Minibinder variants against a Leuconostoc PTS EIIA type-2 domain-containing protein

Target sequence: MDRYIFETMSEQKSISQLVAKHFNLVQHVVEQAIIQRNQLGSVQIAPDIDLPHVVLPNLSYQGILLLRSWDKLHLIMIIDNQYPSKNIITVLNFFLSDTGLKKLRTIITQQDLTYIIKEVLKHA

Starting binder sequence: MSEEEFKRKLEEIVEDLKKDLEKAKDPELKKLLRALIQLGEEVLNGKYASFVGWIFFHQMYLYFKLHFPGVKIDAIERRKKVLYEMVFLN

Backbone model:
Amino acid sequence: MDRYIFETMSEQKSISQLVAKHFNLVQHVVEQAIIQRNQLGSVQIAPDIDLPHVVLPNLSYQGILLLRSWDKLHLIMIIDNQYPSKNIITVLNFFLSDTGLKKLRTIITQQDLTYIIKEVLKHA
Amino acid sequence: MSEEEFKRKLEEIVEDLKKDLEKAKDPELKKLLRALIQLGEEVLNGKYASFVGWIFFHQMYLYFKLHFPGVKIDAIERRKKVLYEMVFLN
């Protein structure tokens, strides 16, 4: 099942905690997945934006958690490596384009995210 | 595209990246090429699905362009375009 979540970070929450909550995962498993990808190098895609990777097999929920933290934006991908959703990959390809990166910075509410996701998938 | 044809074409991309690495002189370009070669081999070995492999490749490319915009990466852009076509366009 695909989920597209927008959050603003508070000082009491971490990326792994929010991913675990919204995607029904064990926090430690999320932490290890992020560490594993980071072994290949930085996940930064723009001065203010990174793309943390949570790639695991047989997920009940997969999608995107867009986390706004002060002046940083975390575009977190949660992908089922066995059955990756084409919709999530389409949305990620859009956000990683020049136009998509500009649009990503305009998102400040869940409604903003939901609208853009619908527009991208409508034209896919 | 069959799974066997995809694997064969990806092996060709990995071999081309290895040739690009032999020609590369910039140390940061060499680091990128080694990471892309490792990624390609991990996709071939089944560690990552092809869609996931594409996103990783594209993200590493974006990182490199951000930090090293003066380094020529035309060869990598060509490999990236071929991979996109294999994954999405058949």

All structures and binding outcomes described here were computed rather than measured.

Candidate 1. Variant W54N+Q59W had far lower predicted affinity than the starting design, which remained the running best. In binder helix 3, Trp54 had hydrogen-bonded to target Asn93. Binder Gln59 had bonded to target Arg37 and the backbone of Ser42 and Gln44, while lying against Val43, Ile45 and Leu51. The variant could not be placed reliably. A bulky tryptophan probably could not reproduce glutamine's polar network, although neither change was tested alone.

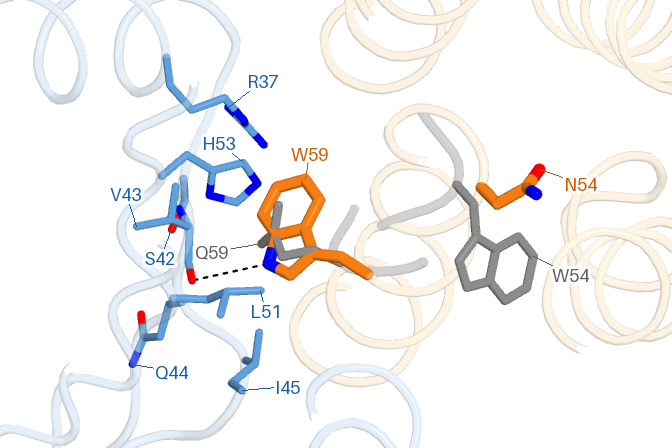
Q59W and W54N are shown with old side chains in gray, new ones in orange and target residues, including Arg37, Ser42 and Gln44, in blue. The close-ups each come from a single predicted structure, whose polar contacts are dashed; the discussion ignores those that don't recur across predictions.

Candidate 2. In the F51L+L66A variant, predicted recognition of the target was poorer. Early in binder helix 3, Leu51 kept phenylalanine's contacts with target Pro84 and Ile89 but lost Lys86. At the other end, Ala66 gave up leucine's packing against target Gln44, Ala46 and Pro47, and binder His67 lost its hydrogen bond to Gln44. Either change could have been responsible.

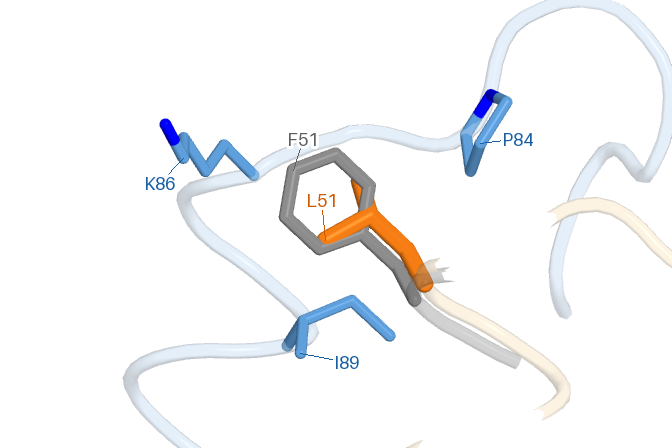
F51L is shown beside target Pro84, Lys86 and Ile89.

Candidate 3. Variant L66F+Y84L behaved in the model as a weaker binder than the running best. Binder Phe66 touched only target Ala46, losing Gln44 and Pro47. In binder helix 4, Tyr84 had grazed target Asn93, whereas leucine made no lasting contact. Both sites lost contact, so the cost could not be assigned to one.

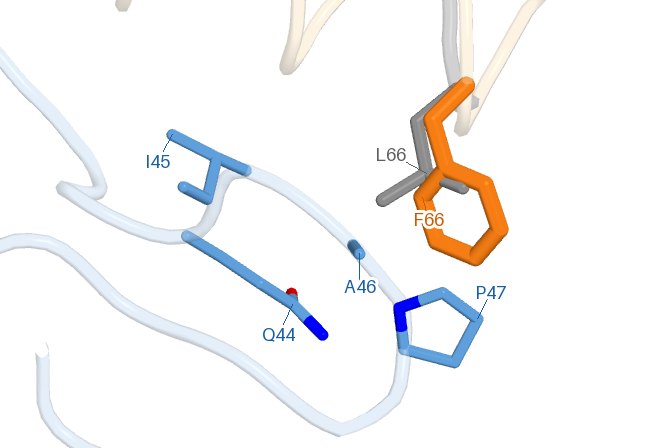
L66F is shown with target Gln44, Ile45, Ala46 and Pro47.

Candidate 4. With Y48Q+L66M, predicted binding stayed about level, and the changes were not kept. Binder loop residue Tyr48 had brushed target Gln36, Val55 and Asn81; glutamine brushed only Val55. Binder Met66 retained just a light touch on target Gln44, suggesting that leucine's packing was not indispensable. Gains elsewhere, including a bond from binder Gln59 to the target Leu51 backbone, may have offset the losses.

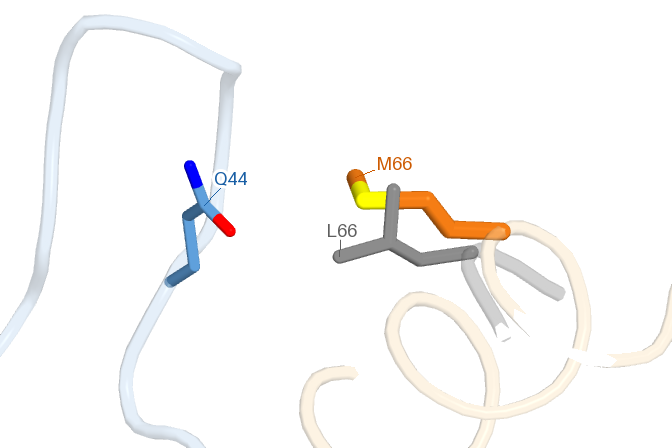
L66M is shown near target Gln44, with the old binder laid onto the new pose.

Candidate 5. For A35L+I55F, predicted affinity was far below that of the running best. Ala35 in binder helix 2 had only skimmed target Leu40, while Ile55 in helix 3 had rested on a hydrophobic patch formed by target Met77, Leu92 and Leu96. No dependable binding arrangement emerged. Both replacements added bulk, making crowding a plausible but unconfirmed cause.

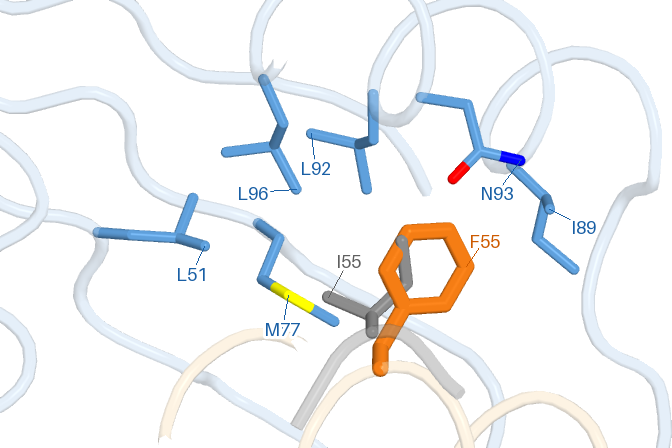
I55F is shown among target residues including Met77, Leu92 and Leu96.

Candidate 6. In the E42V+Y48N variant, modelled recognition was much poorer, and the binder's placement was uncertain. Glu42 in binder helix 2 had made only glancing contact with target Leu40, as had binder Tyr48 with target Gln36, Val55 and Asn81. Such marginal contacts did not explain so large a decline.

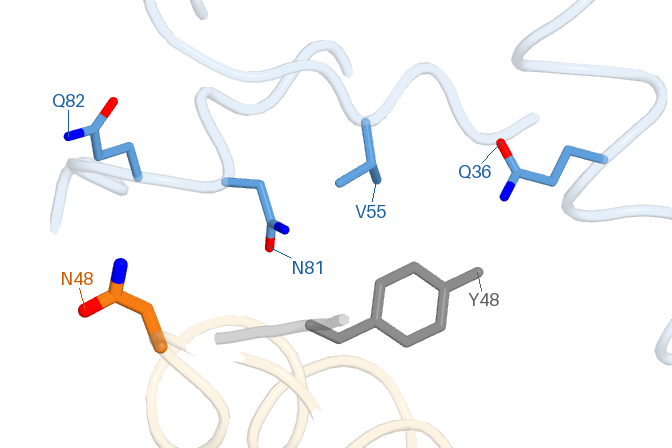
Y48N is shown near target Gln36, Val55, Asn81 and Gln82, with the variant laid onto the earlier design's pose.

Candidate 7. Variant I55S+H58F was predicted to be a severely compromised binder. Binder Ile55 and His58, about a helical turn apart, had both leaned on target Leu96, and the variant yielded no trustworthy complex. Small, polar serine would probably cover the hydrophobic patch poorly, though exchanging histidine for phenylalanine may also have contributed.

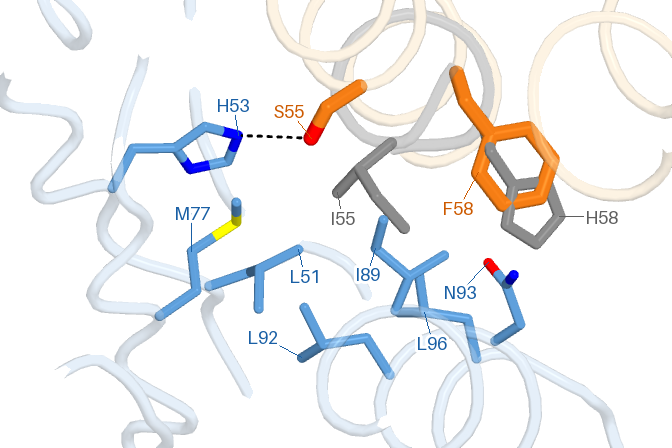
I55S and H58F are shown with target residues including Met77, Leu92 and Leu96.

Candidate 8. With V52M+Y84R, predicted binding went down. Binder Met52 kept valine's contact with target Val55 and also reached Met77, while binder Arg84 replaced a faint touch on target Asn93 with a hydrogen bond. However, binder Trp54 lost its own bond to Asn93, and binder Phe56 and Leu62 parted from target Val55 and Leu96, respectively. The new contacts may have displaced more useful ones.

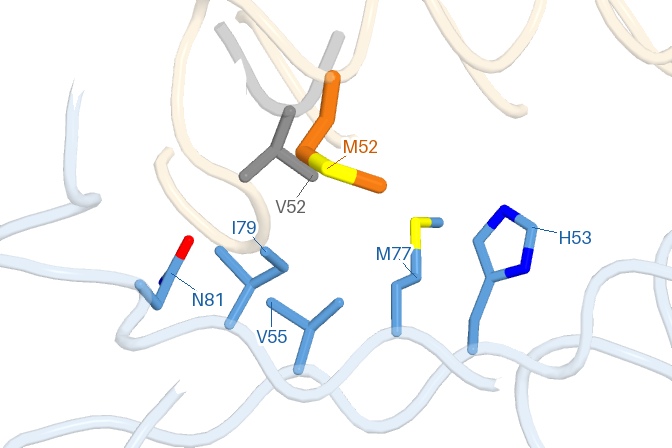
V52M is shown with target residues including Val55 and Met77.

Candidate 9. Variant L62W+F88N had much lower computed affinity than the running best. In binder helix 3, Trp62 preserved leucine's contacts with target Ile45 and Leu96 and added Ser97 and Leu101. In helix 4, binder Asn88 lost phenylalanine's packing against target Ile89. That hydrophobic loss, or an awkward fit of the larger ring, may have outweighed the added reach.

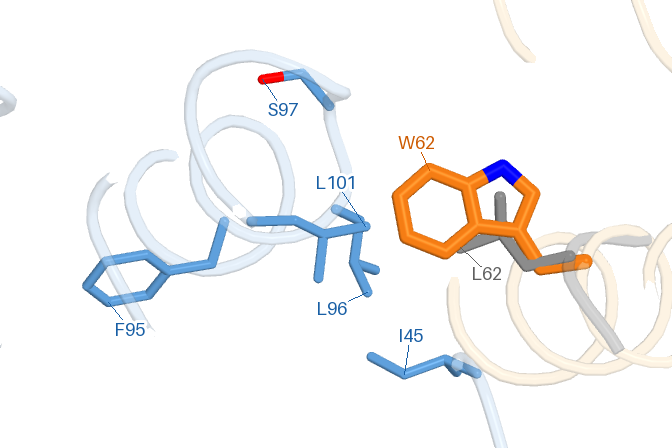
L62W is shown with target Ile45, Phe95, Leu96, Ser97 and Leu101.

Candidate 10. In the M60R+L66F variant, predicted recognition was far poorer. Met60 in binder helix 3 had lain against target Leu40; arginine instead brought a positive charge close to target Arg37. Binder Gln38 also lost target Leu40, and binder Phe56 lost Arg37. Since binder Phe66 kept leucine's contacts this time, charge repulsion was a likely contributor, though it was not isolated.

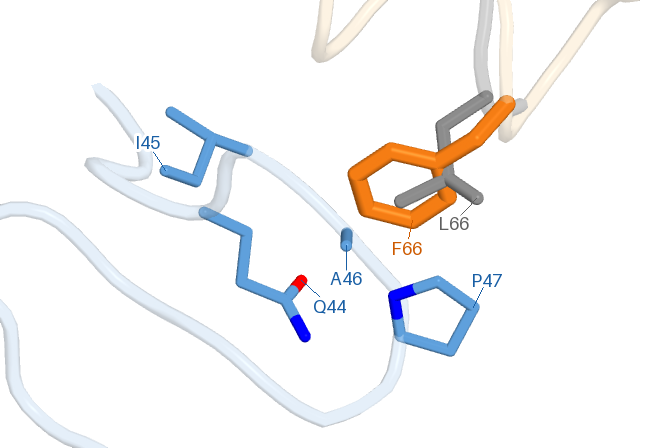
L66F is shown beside target Gln44, Ile45, Ala46 and Pro47.

Candidate 11. Variant K47E+Y63R was modelled as roughly equivalent to the running best and was not carried forward. Binder loop residue 47 kept its backbone hydrogen bond to target Asn81 and added one to Gln82, interactions that need no particular side chain. Binder Arg63 lost tyrosine's packing against target Gln44 but stayed against Ser42 and bonded to its backbone, perhaps an even trade.

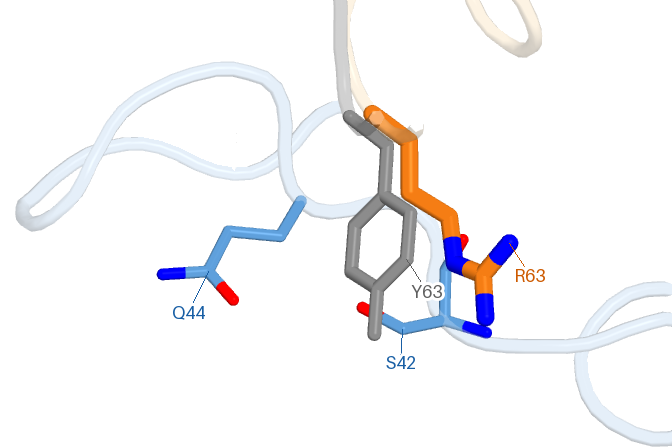
Y63R is shown with target Ser42 and Gln44.

Candidate 12. With S50V+F51G, predicted binding went up, and this variant became the running best. Binder position 50 had no persistent target contact as serine or valine. Binder Gly51 gave up phenylalanine's packing against target Pro84, Lys86 and Ile89, merely grazing the last. In the preceding binder loop, the Gly46 and Lys47 backbones gained bonds to target Gln82, and Tyr48 settled against target Asn81, although binder Ala49 lost its bond there. Removing the ring may have let the loop sit differently, but valine's share remained unknown.

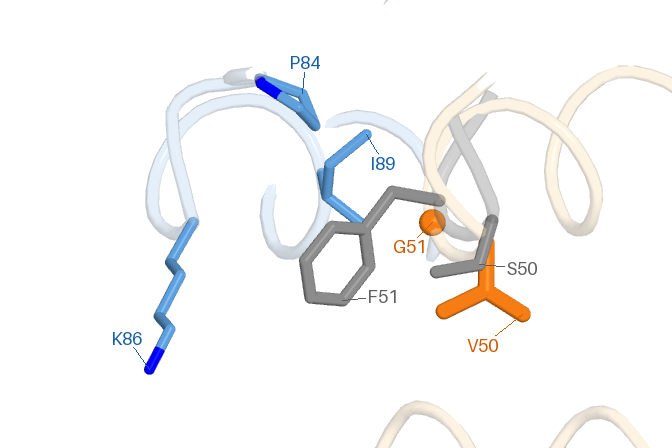
F51G and S50V are shown with target Pro84, Lys86 and Ile89.

Candidate 13. Variant F56N+Q59L had far lower predicted affinity than the new running best. Binder Phe56 had covered target His53, Val55 and Met77; asparagine instead hydrogen-bonded to Arg37 and His53. Binder Leu59 kept most of glutamine's packing but could not bond to target Arg37 or the Ser42 and Gln44 backbone. Together with candidate 1, this suggested that position 59 needed its polar amide, though both tests included another change.

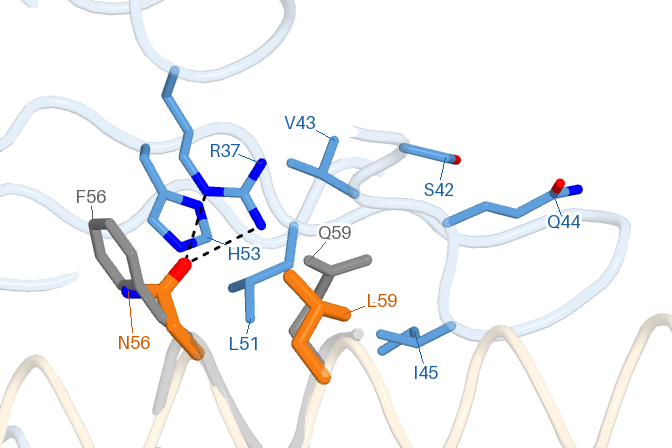
Q59L and F56N are shown with target residues including Arg37, Ser42, Gln44 and His53.

Candidate 14. In the I55M+L66Q variant, computed recognition was much poorer. Binder Met55 kept isoleucine's contacts and added target Ile89, while binder Gln66 held target Ala46 and Pro47 but lost Gln44. The binder loop also lost its backbone bonds to target Gln82. Flexible methionine may have seated the helix differently from branched isoleucine, or polar glutamine may have suited its nonpolar neighbors poorly.

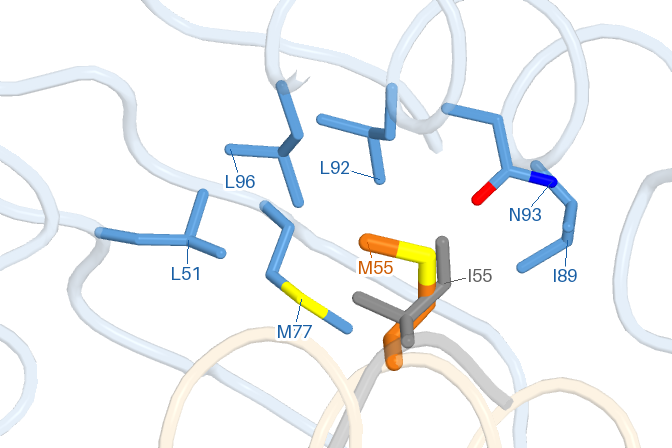
I55M is shown among target residues including Met77, Ile89, Leu92 and Leu96.

Candidate 15. Variant K47L+M60E behaved in the prediction as a compromised binder. Binder Leu47 preserved the backbone bonds to target Asn81 and Gln82. Binder Glu60 formed a salt bridge with target Arg37, which methionine had only brushed in the running best. Meanwhile, binder Gln59 gained a bond to target His53 but lost those to the Ser42 and Gln44 backbone. The charge pair may therefore have disturbed a more valuable network next door.

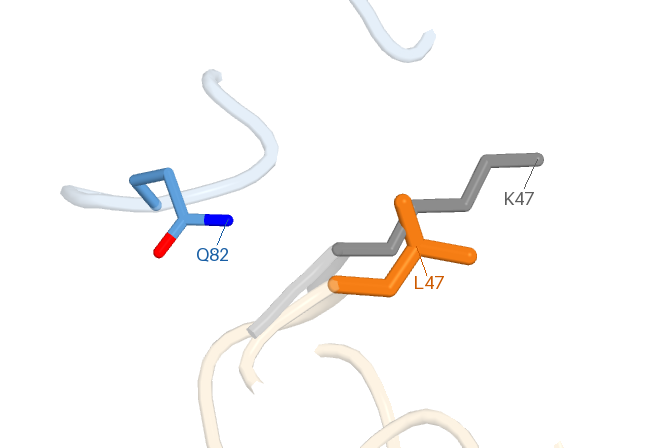
K47L is shown near target Gln82.

Candidate 16. With F56M+R79Y, predicted binding rose, and both changes were kept. Binder Met56 retained phenylalanine's contact with target His53 but released Val55 and Met77. Position 79 in binder helix 4 made no stable target contact before or after. Binder Gln38 regained target Leu40, and binder Ile55 exchanged target Leu96 for Ile89 and Asn93. These mixed shifts did not clearly explain the gain, and neither change could be credited alone.

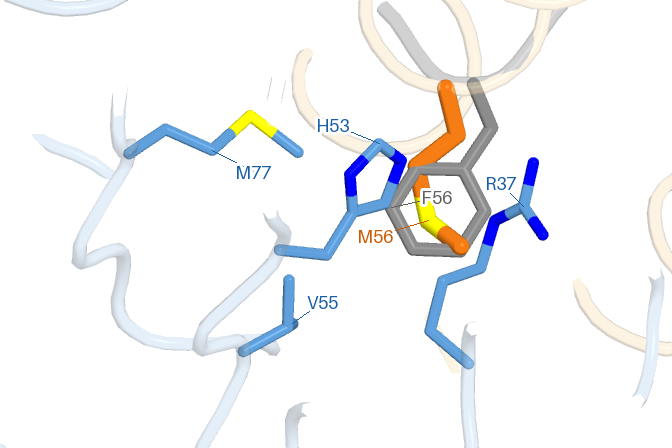
F56M is shown with target Arg37, His53, Val55 and Met77.

The overall best design was candidate 16, carrying S50V+F51G+F56M+R79Y. Its predicted binding was far better than that of the starting design, and its interface was modelled with confidence.

Final binder sequence: MSEEEFKRKLEEIVEDLKKDLEKAKDPELKKLLRALIQLGEEVLNGKYAVGVGWIMFHQMYLYFKLHFPGVKIDAIERYKKVLYEMVFLN

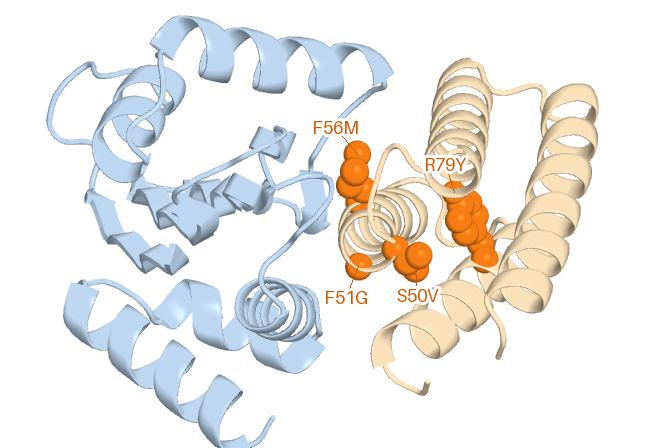
The final complex is shown with the target in pale blue, the binder in pale orange and side chains that differ from the start as orange spheres.

Overall, the predictions favored an interface carried by binder helix 3, with glutamine at 59 bonding to target Arg37 and the Ser42 and Gln44 backbone, and isoleucine at 55 against the hydrophobic surface around target Met77 and Leu92. In the best design, binder Trp54 and His67 added hydrogen bonds to target Asn93 and Gln44, respectively, while binder Val52, Met56, His58, Leu62, Leu66 and Phe88 supplied packing. The binder loop at 46 to 49 held target Asn81 and Gln82 largely through its backbone. Binder Val50 with Gly51, and Met56 with Tyr79, were favored as pairs, while Met66 and Arg63 appeared tolerable.

With the caveat that every change had a partner, the predictions argued against replacing binder Gln59 with a hydrophobe, making position 55 larger or polar, putting either charge at 60, or moving away from a medium-sized hydrophobe at 66. They favored preserving the hydrogen bonds of binder Gln59 over simply adding contacts around it.